Substitutions in a nanobody modelled against an Aurantimonas DUF2019 protein

The target was a DUF2019 domain-containing protein from Aurantimonas.

Target sequence: MTLVSEKNLGGMAVDELLAAYVALCLRQFDANEVEDSRRYNATFPIVMAIETELESRAGDQRRALMGLFDHPNIQVRPQAARACRSVAPVAAAALLEEIRASQRFPQAADAGMWLRGARRDAAKRKH

Starting nanobody, numbered sequentially along the chain: QVQLAETGGGLVQPGGARTLSCAASESISSFEFMGWYRQAPGKPRELVAEIDSDGSTKYGDSLKGRFTISRDNAANTVNLQMNNLAPEDTALYYCNAIYKGGFYRDIYWGQGTQVTVSS

Folding the sequences together gives this model.
């Protein structure tokens, strides 16, 4: 993934970036359903590119991903919450706790790891 | 792209022991957490063990102290030692990992290795 698709992402409206983000999360969901970790893992560079593009826009448009916190698909919600950790930390953590408690695999495991990482990062700053 | 490869599965008799290894395509020092999960047919996937970059460990409640996770920096693996195996431990065992800090925090999963404990 050495392609600089910034021209493509940079020219997209926020709503188009959100739609692309959802499509990638749904691809992750489908990959999990067929136990294809290679296909699941391959989405990460593109997901990060969209988050980086949203971050670069005025006012840090990662906030727009909060609109996905009530999406019906269980893969979309925790990914959006992860992406919003710095811009909406309380809401993101609350959603991740809900996903962790749901015991839906693998999303509950992912949420648990993200929450543990966040708590560890906070502890390191205090000490 | 990170690749995780589990090895060490297979058939084992009740009361037996087995070590699973998870090899990563890059240095395991890059990860904040690595862990093992398992999924038996018809059941949800559950935490078996996880280890953080400082060596702290966490285990699933149902393991009763029979399993140990460790890092082997020389072999670049995270290993799961399983003792006193019982038929209820039969499952597909998955390794996962998440990067240290930084901007990119998605979780990588391996394809799994089957452990079968004969009844």
């Amino acid at each position: 993934m050495t392609l600089v698709s910034e021209k493509n992402l940079g020219g997209m409206a926020v709503d188009e970036l959100l739609a692309a983000y959802v499509a990638l999360c749904l691809r992750q969901f489908d990959a999990n359903e067929v136990e294809d970790s290679r296909r699941y893992n391959a989405t990460f560079p593109i997901v990060m590119a969209i988050e980086t593009e949203l971050e670069s826009r005025a006012g840090d448009q990662r906030r727009a991903l909060m609109g996905l916190f009530d999406h019906p698909n269980i893969q979309v919600r925790p990914q959006a919450a992860r992406a919003c950790r710095s811009v909406a930390p309380v809401a993101a953590a609350a959603l991740l706790e809900e996903i962790r408690a749901s015991q839906r695999f693998p999303q509950a495991a992912d949420a648990g790891m993200w929450l543990r990482g966040a708590r560890r990062d906070a502890a390191k700053r205090k000490h | 792209q990170v690749q995780l490869a589990e090895t060490g599965g297979g058939l084992v008799q009740p009361g037996g022991a087995r070590t699973l290894s998870c090899a990563a395509s890059e240095s395991i020092s890059s990860f904040e957490f690595m862990g093992w999960y398992r999924q038996a047919p018809g059941k949800p996937r559950e935490l078996v063990a996880e280890i953080d970059s400082d060596g702290s460990t966490k285990y699933g409640d149902s393991l009763k102290g029979r399993f140990t996770i460790s890092r082997d920096n020389a072999a670049n693996t995270v290993n799961l030692q399983m003792n006193n195996l019982a038929p209820e431990d039969t499952a597909l065992y998955y390794c996962n990992a998440i990067y240290k800090g930084g901007f990119y925090r998605d979780i990588y999963w391996g394809q799994g290795t089957q452990v079968t404990v004969s009844s």

All structures and binding outcomes described here were predicted computationally rather than measured.

(1) The nanobody substitutions p.Phe33Leu in CDR1 and p.Tyr104Arg and p.Asp106Asn in CDR3 were predicted to strengthen binding greatly. Tyr104 had only grazed target Met48, whereas Arg104 lay against it, hydrogen-bonded to Thr52 and formed a salt bridge with Glu55, plausibly outweighing repulsion from target Arg62. Asn106 replaced a salt bridge to target Arg82 with a hydrogen bond, and the packing of residue 33 moved from target Arg116 and Gly117 to Met113. This variant became the baseline.

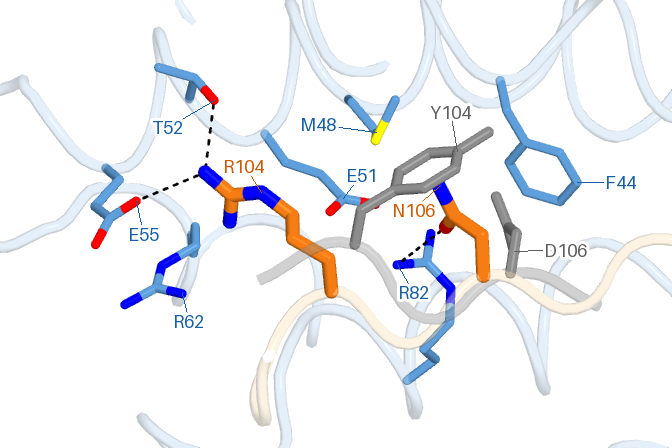
p.Tyr104Arg and p.Asp106Asn, with old side chains in gray, new ones in orange, and target residues including Met48, Thr52, Glu55 and Arg82 in blue. Throughout, dashed lines are the polar contacts of just the one model drawn; the text goes by what most predictions agree on, which may be fewer bonds.

(2) With p.Leu33Ile, p.Arg105His and p.Tyr108Asp, computed binding went down sharply, and the baseline was retained. The nanobody docked differently. In CDR3, His105 bonded to target Asp110 but lacked the arginine's salt bridge to Asp121, while Asp108 lost the tyrosine's contacts with target Asn41 and Phe44.

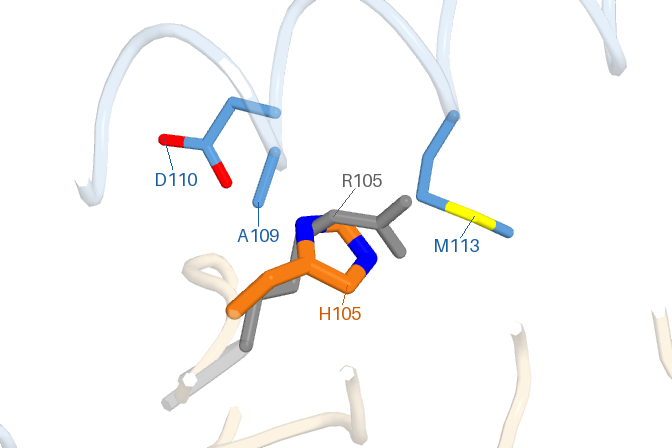
p.Arg105His near target Ala109, Asp110 and Met113, with the old binder superimposed on the new pose.

(3) The combination of p.Arg105Glu, p.Asn106Glu and p.Tyr108Phe came out far behind in the prediction. Glu105 paired with target Arg85 instead of Asp121, Glu106 lost the hydrogen bond to target Arg82, and Phe108 touched target Asn41 but no longer Phe44. The new salt bridge apparently could not offset these losses.

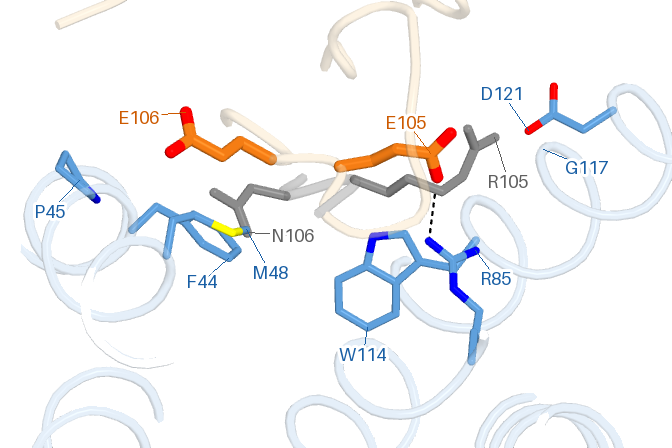
p.Arg105Glu and p.Asn106Glu with target Phe44, Met48, Arg85, Trp114 and Asp121.

(4) Adding p.Glu50Tyr in CDR2 together with p.Arg105Glu and p.Ile107Phe was predicted to be strongly deleterious. No reliable docking emerged, so the new contacts were unknown. Possible causes were removal of the salt bridges from Glu50 and Arg105 to target Arg116 and Asp121, and crowding where Ile107 had met target Asp110, Met113 and Trp114.

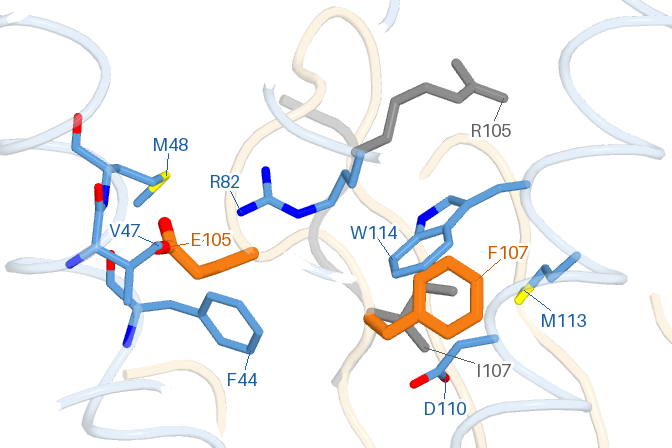
p.Ile107Phe and p.Arg105Glu superimposed on the earlier pose, near target Phe44, Arg82, Asp110, Met113 and Trp114.

(5) The reversions p.Leu33Phe and p.Arg104Tyr, combined with p.Tyr108Leu, were computed to be highly unfavorable. Leu108 still lay against target Asn41 and Phe44, and Phe33 still reached target Met113. Tyr104 turned toward target Arg85 and gave up Met48, Thr52 and Glu55, suggesting that the arginine's hold on this helix mattered.

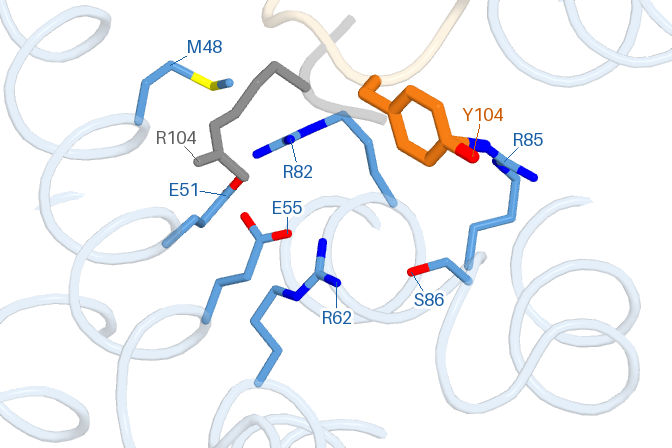
p.Arg104Tyr among target Met48, Glu55, Arg82 and Arg85.

(6) The CDR3 substitutions p.Gly101Tyr, p.Phe103Gly and p.Ile107Val were predicted to be beneficial. Tyr101 reached target Met48 from a position that had lacked a stable contact, while Gly103 gave up contact with target Ser86. The smaller Val107 preserved packing against target Asp110, Met113 and Trp114. Placing an aromatic ring against methionine may have helped, although no substitution was tested alone. All three entered the baseline.

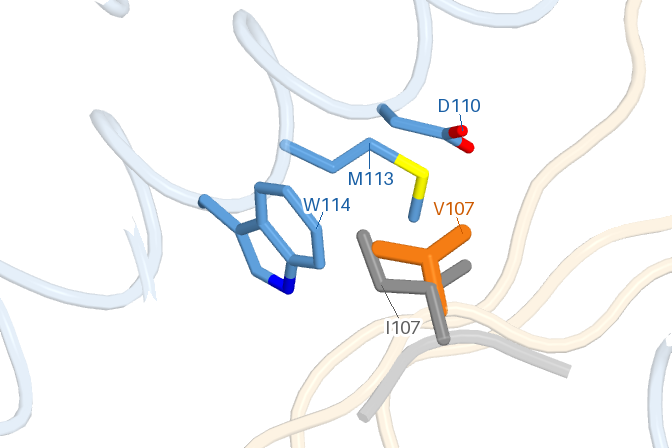
p.Ile107Val beside target Asp110, Met113 and Trp114.

(7) Together, p.Arg104Tyr, p.Asn106Val and p.Val107His were predicted to weaken binding substantially. In the updated baseline, Arg104 formed salt bridges with target Glu51 and Glu55; the uncharged tyrosine offered hydrogen bonds to Glu55 and Arg62 instead, probably a poor exchange. Val106 could not hydrogen-bond to target Arg82 as asparagine had. His107 gained a bond to target Asp110 but lost contact with Met113.

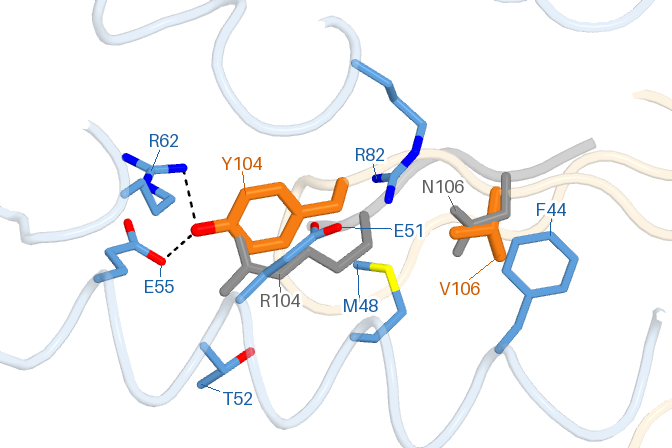
p.Arg104Tyr and p.Asn106Val with target Phe44, Glu51, Glu55, Arg62 and Arg82.

(8) Computed binding went down steeply with p.Asp52Asn, p.Arg105Tyr and p.Tyr108Asp. Neutralizing residue 52 in CDR2 removed its salt bridge to target Arg120. The nanobody adopted another orientation, in which Tyr105 took the former place of Tyr108 on target Asn41 and Phe44, and Asp108 paired with target Arg85.

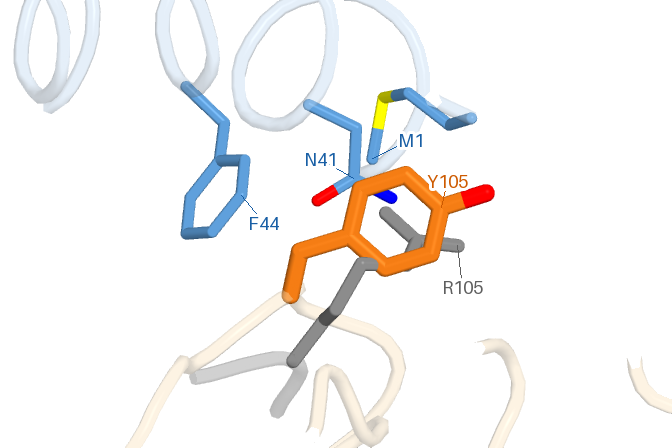
p.Arg105Tyr near target Met1, Asn41 and Phe44, with the old binder superimposed on the new pose.

(9) The CDR3 pair p.Ala97Ile and p.Asn106Ile came out well behind the baseline in the prediction. Ala97 had brushed target Met113, but Ile97 made no lasting target contact. Ile106 lay against target Phe44, Met48 and Arg82 without the asparagine's hydrogen bond, suggesting that added hydrophobic contact did not replace a polar partner for Arg82.

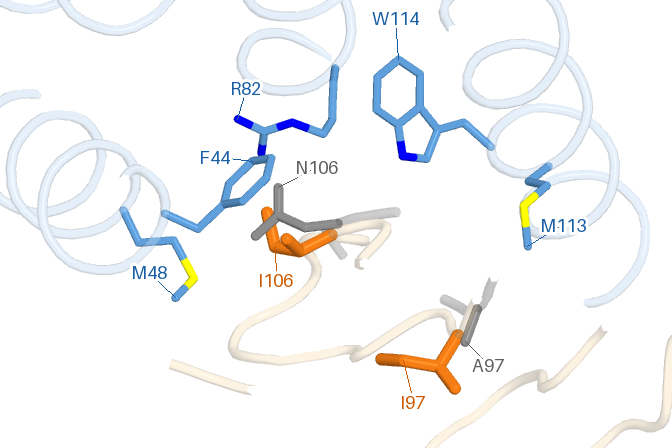
p.Asn106Ile and p.Ala97Ile with target Phe44, Met48, Arg82 and Met113.

(10) The substitutions p.Arg104Asn and p.Tyr108Asp were computed to be very unfavorable. The nanobody could not be placed with confidence. A short, neutral asparagine presumably could not reproduce the salt bridges to target Glu51 and Glu55, and aspartate had no ring to cover target Asn41 and Phe44.

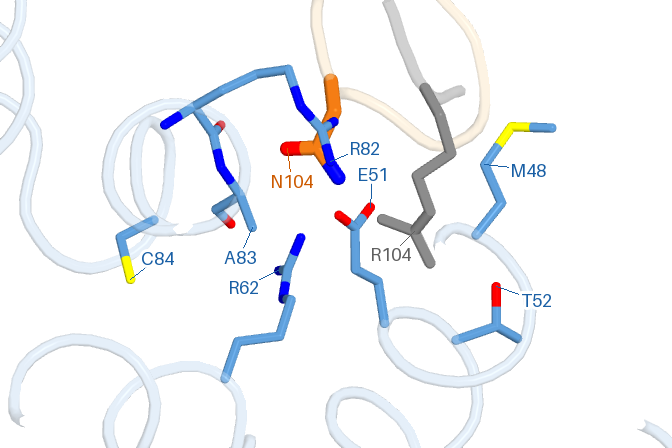
p.Arg104Asn superimposed on the earlier pose, near target Met48, Glu51, Thr52 and Arg62.

(11) A variant carrying p.Glu32Asp, p.Leu33Val and p.Val107Met came out far behind in the prediction. CDR1 contacts changed little: Asp32 remained near the similarly charged target Asp121, and Val33 still touched target Met113. Met107 kept target Asp110 but lost Met113 and Trp114, so a compact, branched side chain may have fitted this site better.

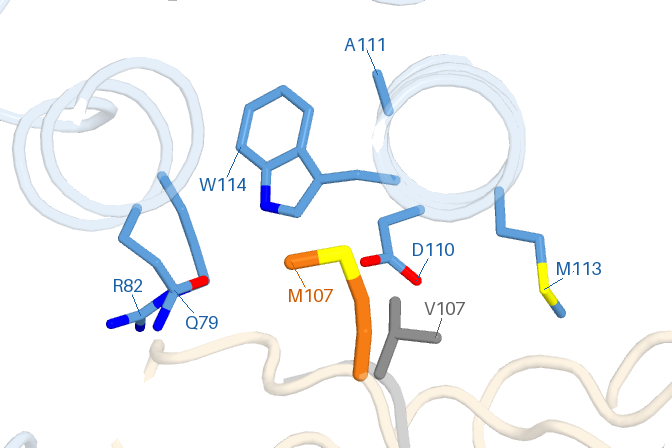
p.Val107Met with target Arg82, Asp110, Met113 and Trp114.

(12) Combining p.Glu32Val with p.Asn106Trp was predicted to be markedly deleterious. Val32 removed a negative charge near target Asp121, and Trp106 spread across target Phe44, Val47, Met48 and Arg82. These apparent gains may have been outweighed by the loss of hydrogen bonds from residue 106 to target Arg82 and from the framework Gln111 backbone to target Ser37.

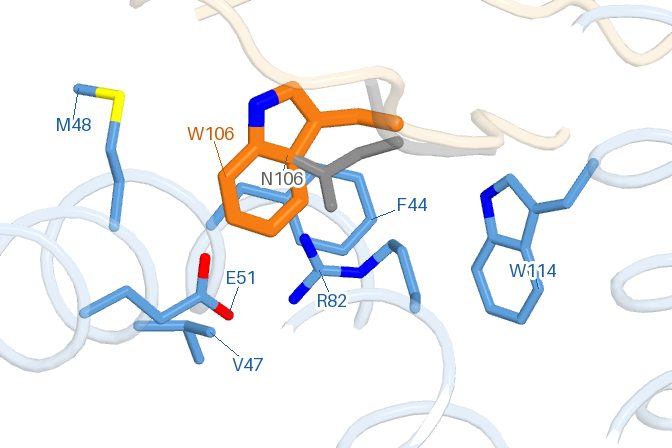
p.Asn106Trp among target Phe44, Val47, Met48 and Arg82.

(13) With p.Asn96Leu and p.Tyr108Lys in CDR3, computed binding went down greatly. Asn96 had rested on target Met113, and Tyr108 on target Asn41 and Phe44. Exchanging the ring for a flexible, charged chain was a plausible cause, but the modelled complex was too uncertain to show new contacts.

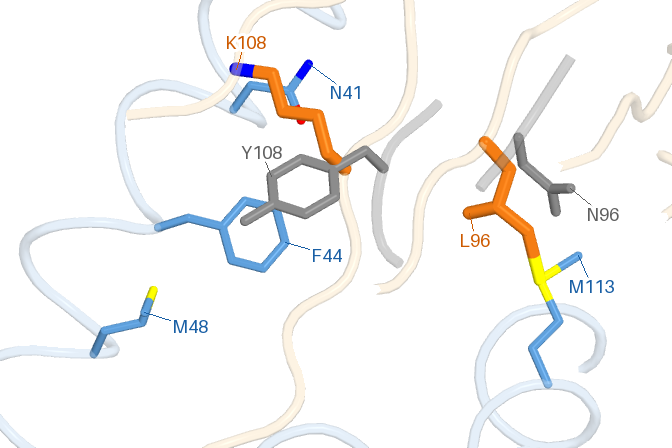
p.Tyr108Lys and p.Asn96Leu with target Asn41, Phe44, Met48 and Met113.

(14) The set p.Asp52Gln, p.Arg105Gly and p.Tyr108Thr was predicted to weaken binding severely. Gln52 made a hydrogen bond in place of the salt bridge to target Arg120. Gly105 kept the backbone bond to target Trp114 but lost the arginine's packing and its pairing with target Asp121. Thr108 scarcely reached target Asn41 and Phe44, so the cost was probably spread over several sites.

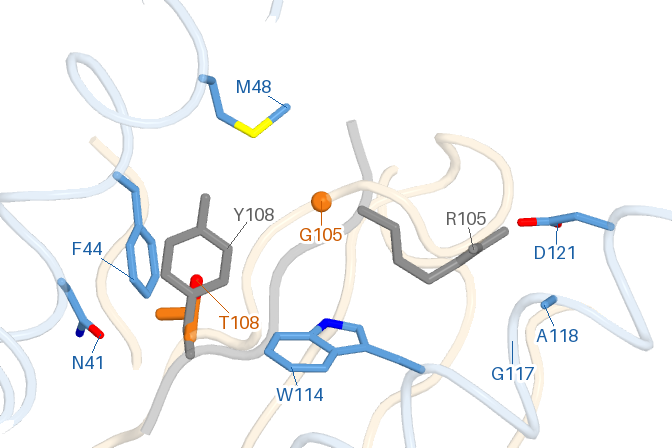
p.Arg105Gly and p.Tyr108Thr with target Asn41, Phe44, Trp114 and Asp121.

(15) Introducing p.Glu32Asp, p.Lys100His and p.Tyr108Ser was computed to be strongly unfavorable. No dependable binding geometry was obtained. Histidine, being mostly neutral, was unlikely to sustain the salt bridge from CDR3 Lys100 to target Asp121, and serine was probably too small to cover target Phe44.

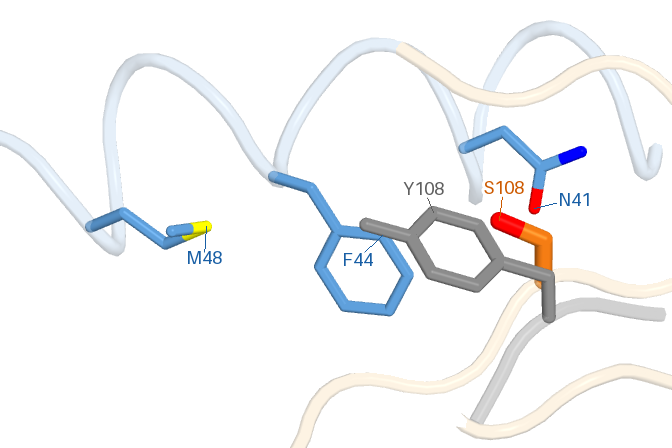
p.Tyr108Ser beside target Asn41, Phe44 and Met48.

(16) The CDR3 substitutions p.Asn96Val and p.Tyr99Trp were predicted to strengthen binding. Val96 touched target Met113 as asparagine had, perhaps offering a better nonpolar match, while neither residue at position 99 made a stable target contact. Framework Gln1, Arg45 and Trp109 gained packing against target Ala42, Ala109 and Asp110, respectively. The contacts did not establish which substitution was responsible, and both were carried forward.

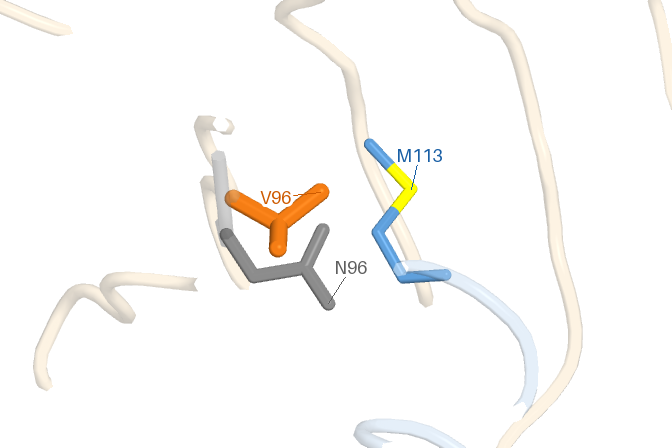
p.Asn96Val beside target Met113.

Variant 16 was the best design overall and came out far ahead of the starting nanobody in the prediction, with a confidently modelled interface. It carried p.Phe33Leu, p.Asn96Val, p.Tyr99Trp, p.Gly101Tyr, p.Phe103Gly, p.Tyr104Arg, p.Asp106Asn and p.Ile107Val.

Final sequence: QVQLAETGGGLVQPGGARTLSCAASESISSFELMGWYRQAPGKPRELVAEIDSDGSTKYGDSLKGRFTISRDNAANTVNLQMNNLAPEDTALYYCVAIWKYGGRRNVYWGQGTQVTVSS

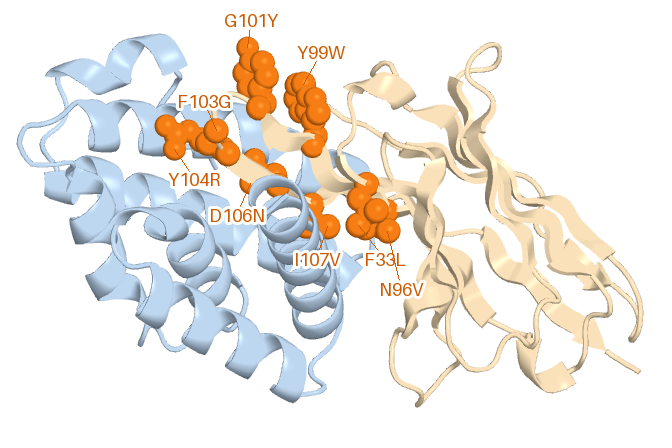
The final complex, with the target in pale blue, the nanobody in pale orange and side chains that differ from the start as orange spheres.

The predictions favored an interface carried mainly by nanobody residues 104 to 108, although substitutions were always made in groups and individual preferences remained inferences. Arginine suited position 104, facing target Glu51 and Glu55, and position 105, lying along target Trp114 and reaching Asp121. Position 106 favored a small polar residue beside target Phe44 and Arg82, though its hydrogen bond to Arg82 was not evident in the final model. Valine or isoleucine fitted position 107 against target Met113 and Trp114, and tyrosine fitted position 108 against target Asn41 and Phe44.

Around this core, the favored design placed nonpolar Leu33, Val96 and Ile98 on target Met113, and Tyr101 on target Met48. It kept Lys100 opposite target Asp121 and acidic CDR2 residues opposite target Arg116, Arg120 and Lys124. The predictions argued against removing either arginine at 104 or 105, placing glutamate or a hydrophobic residue at 106, and introducing a ring or a longer chain at 107. They also disfavored every variant that replaced Tyr108, even with phenylalanine.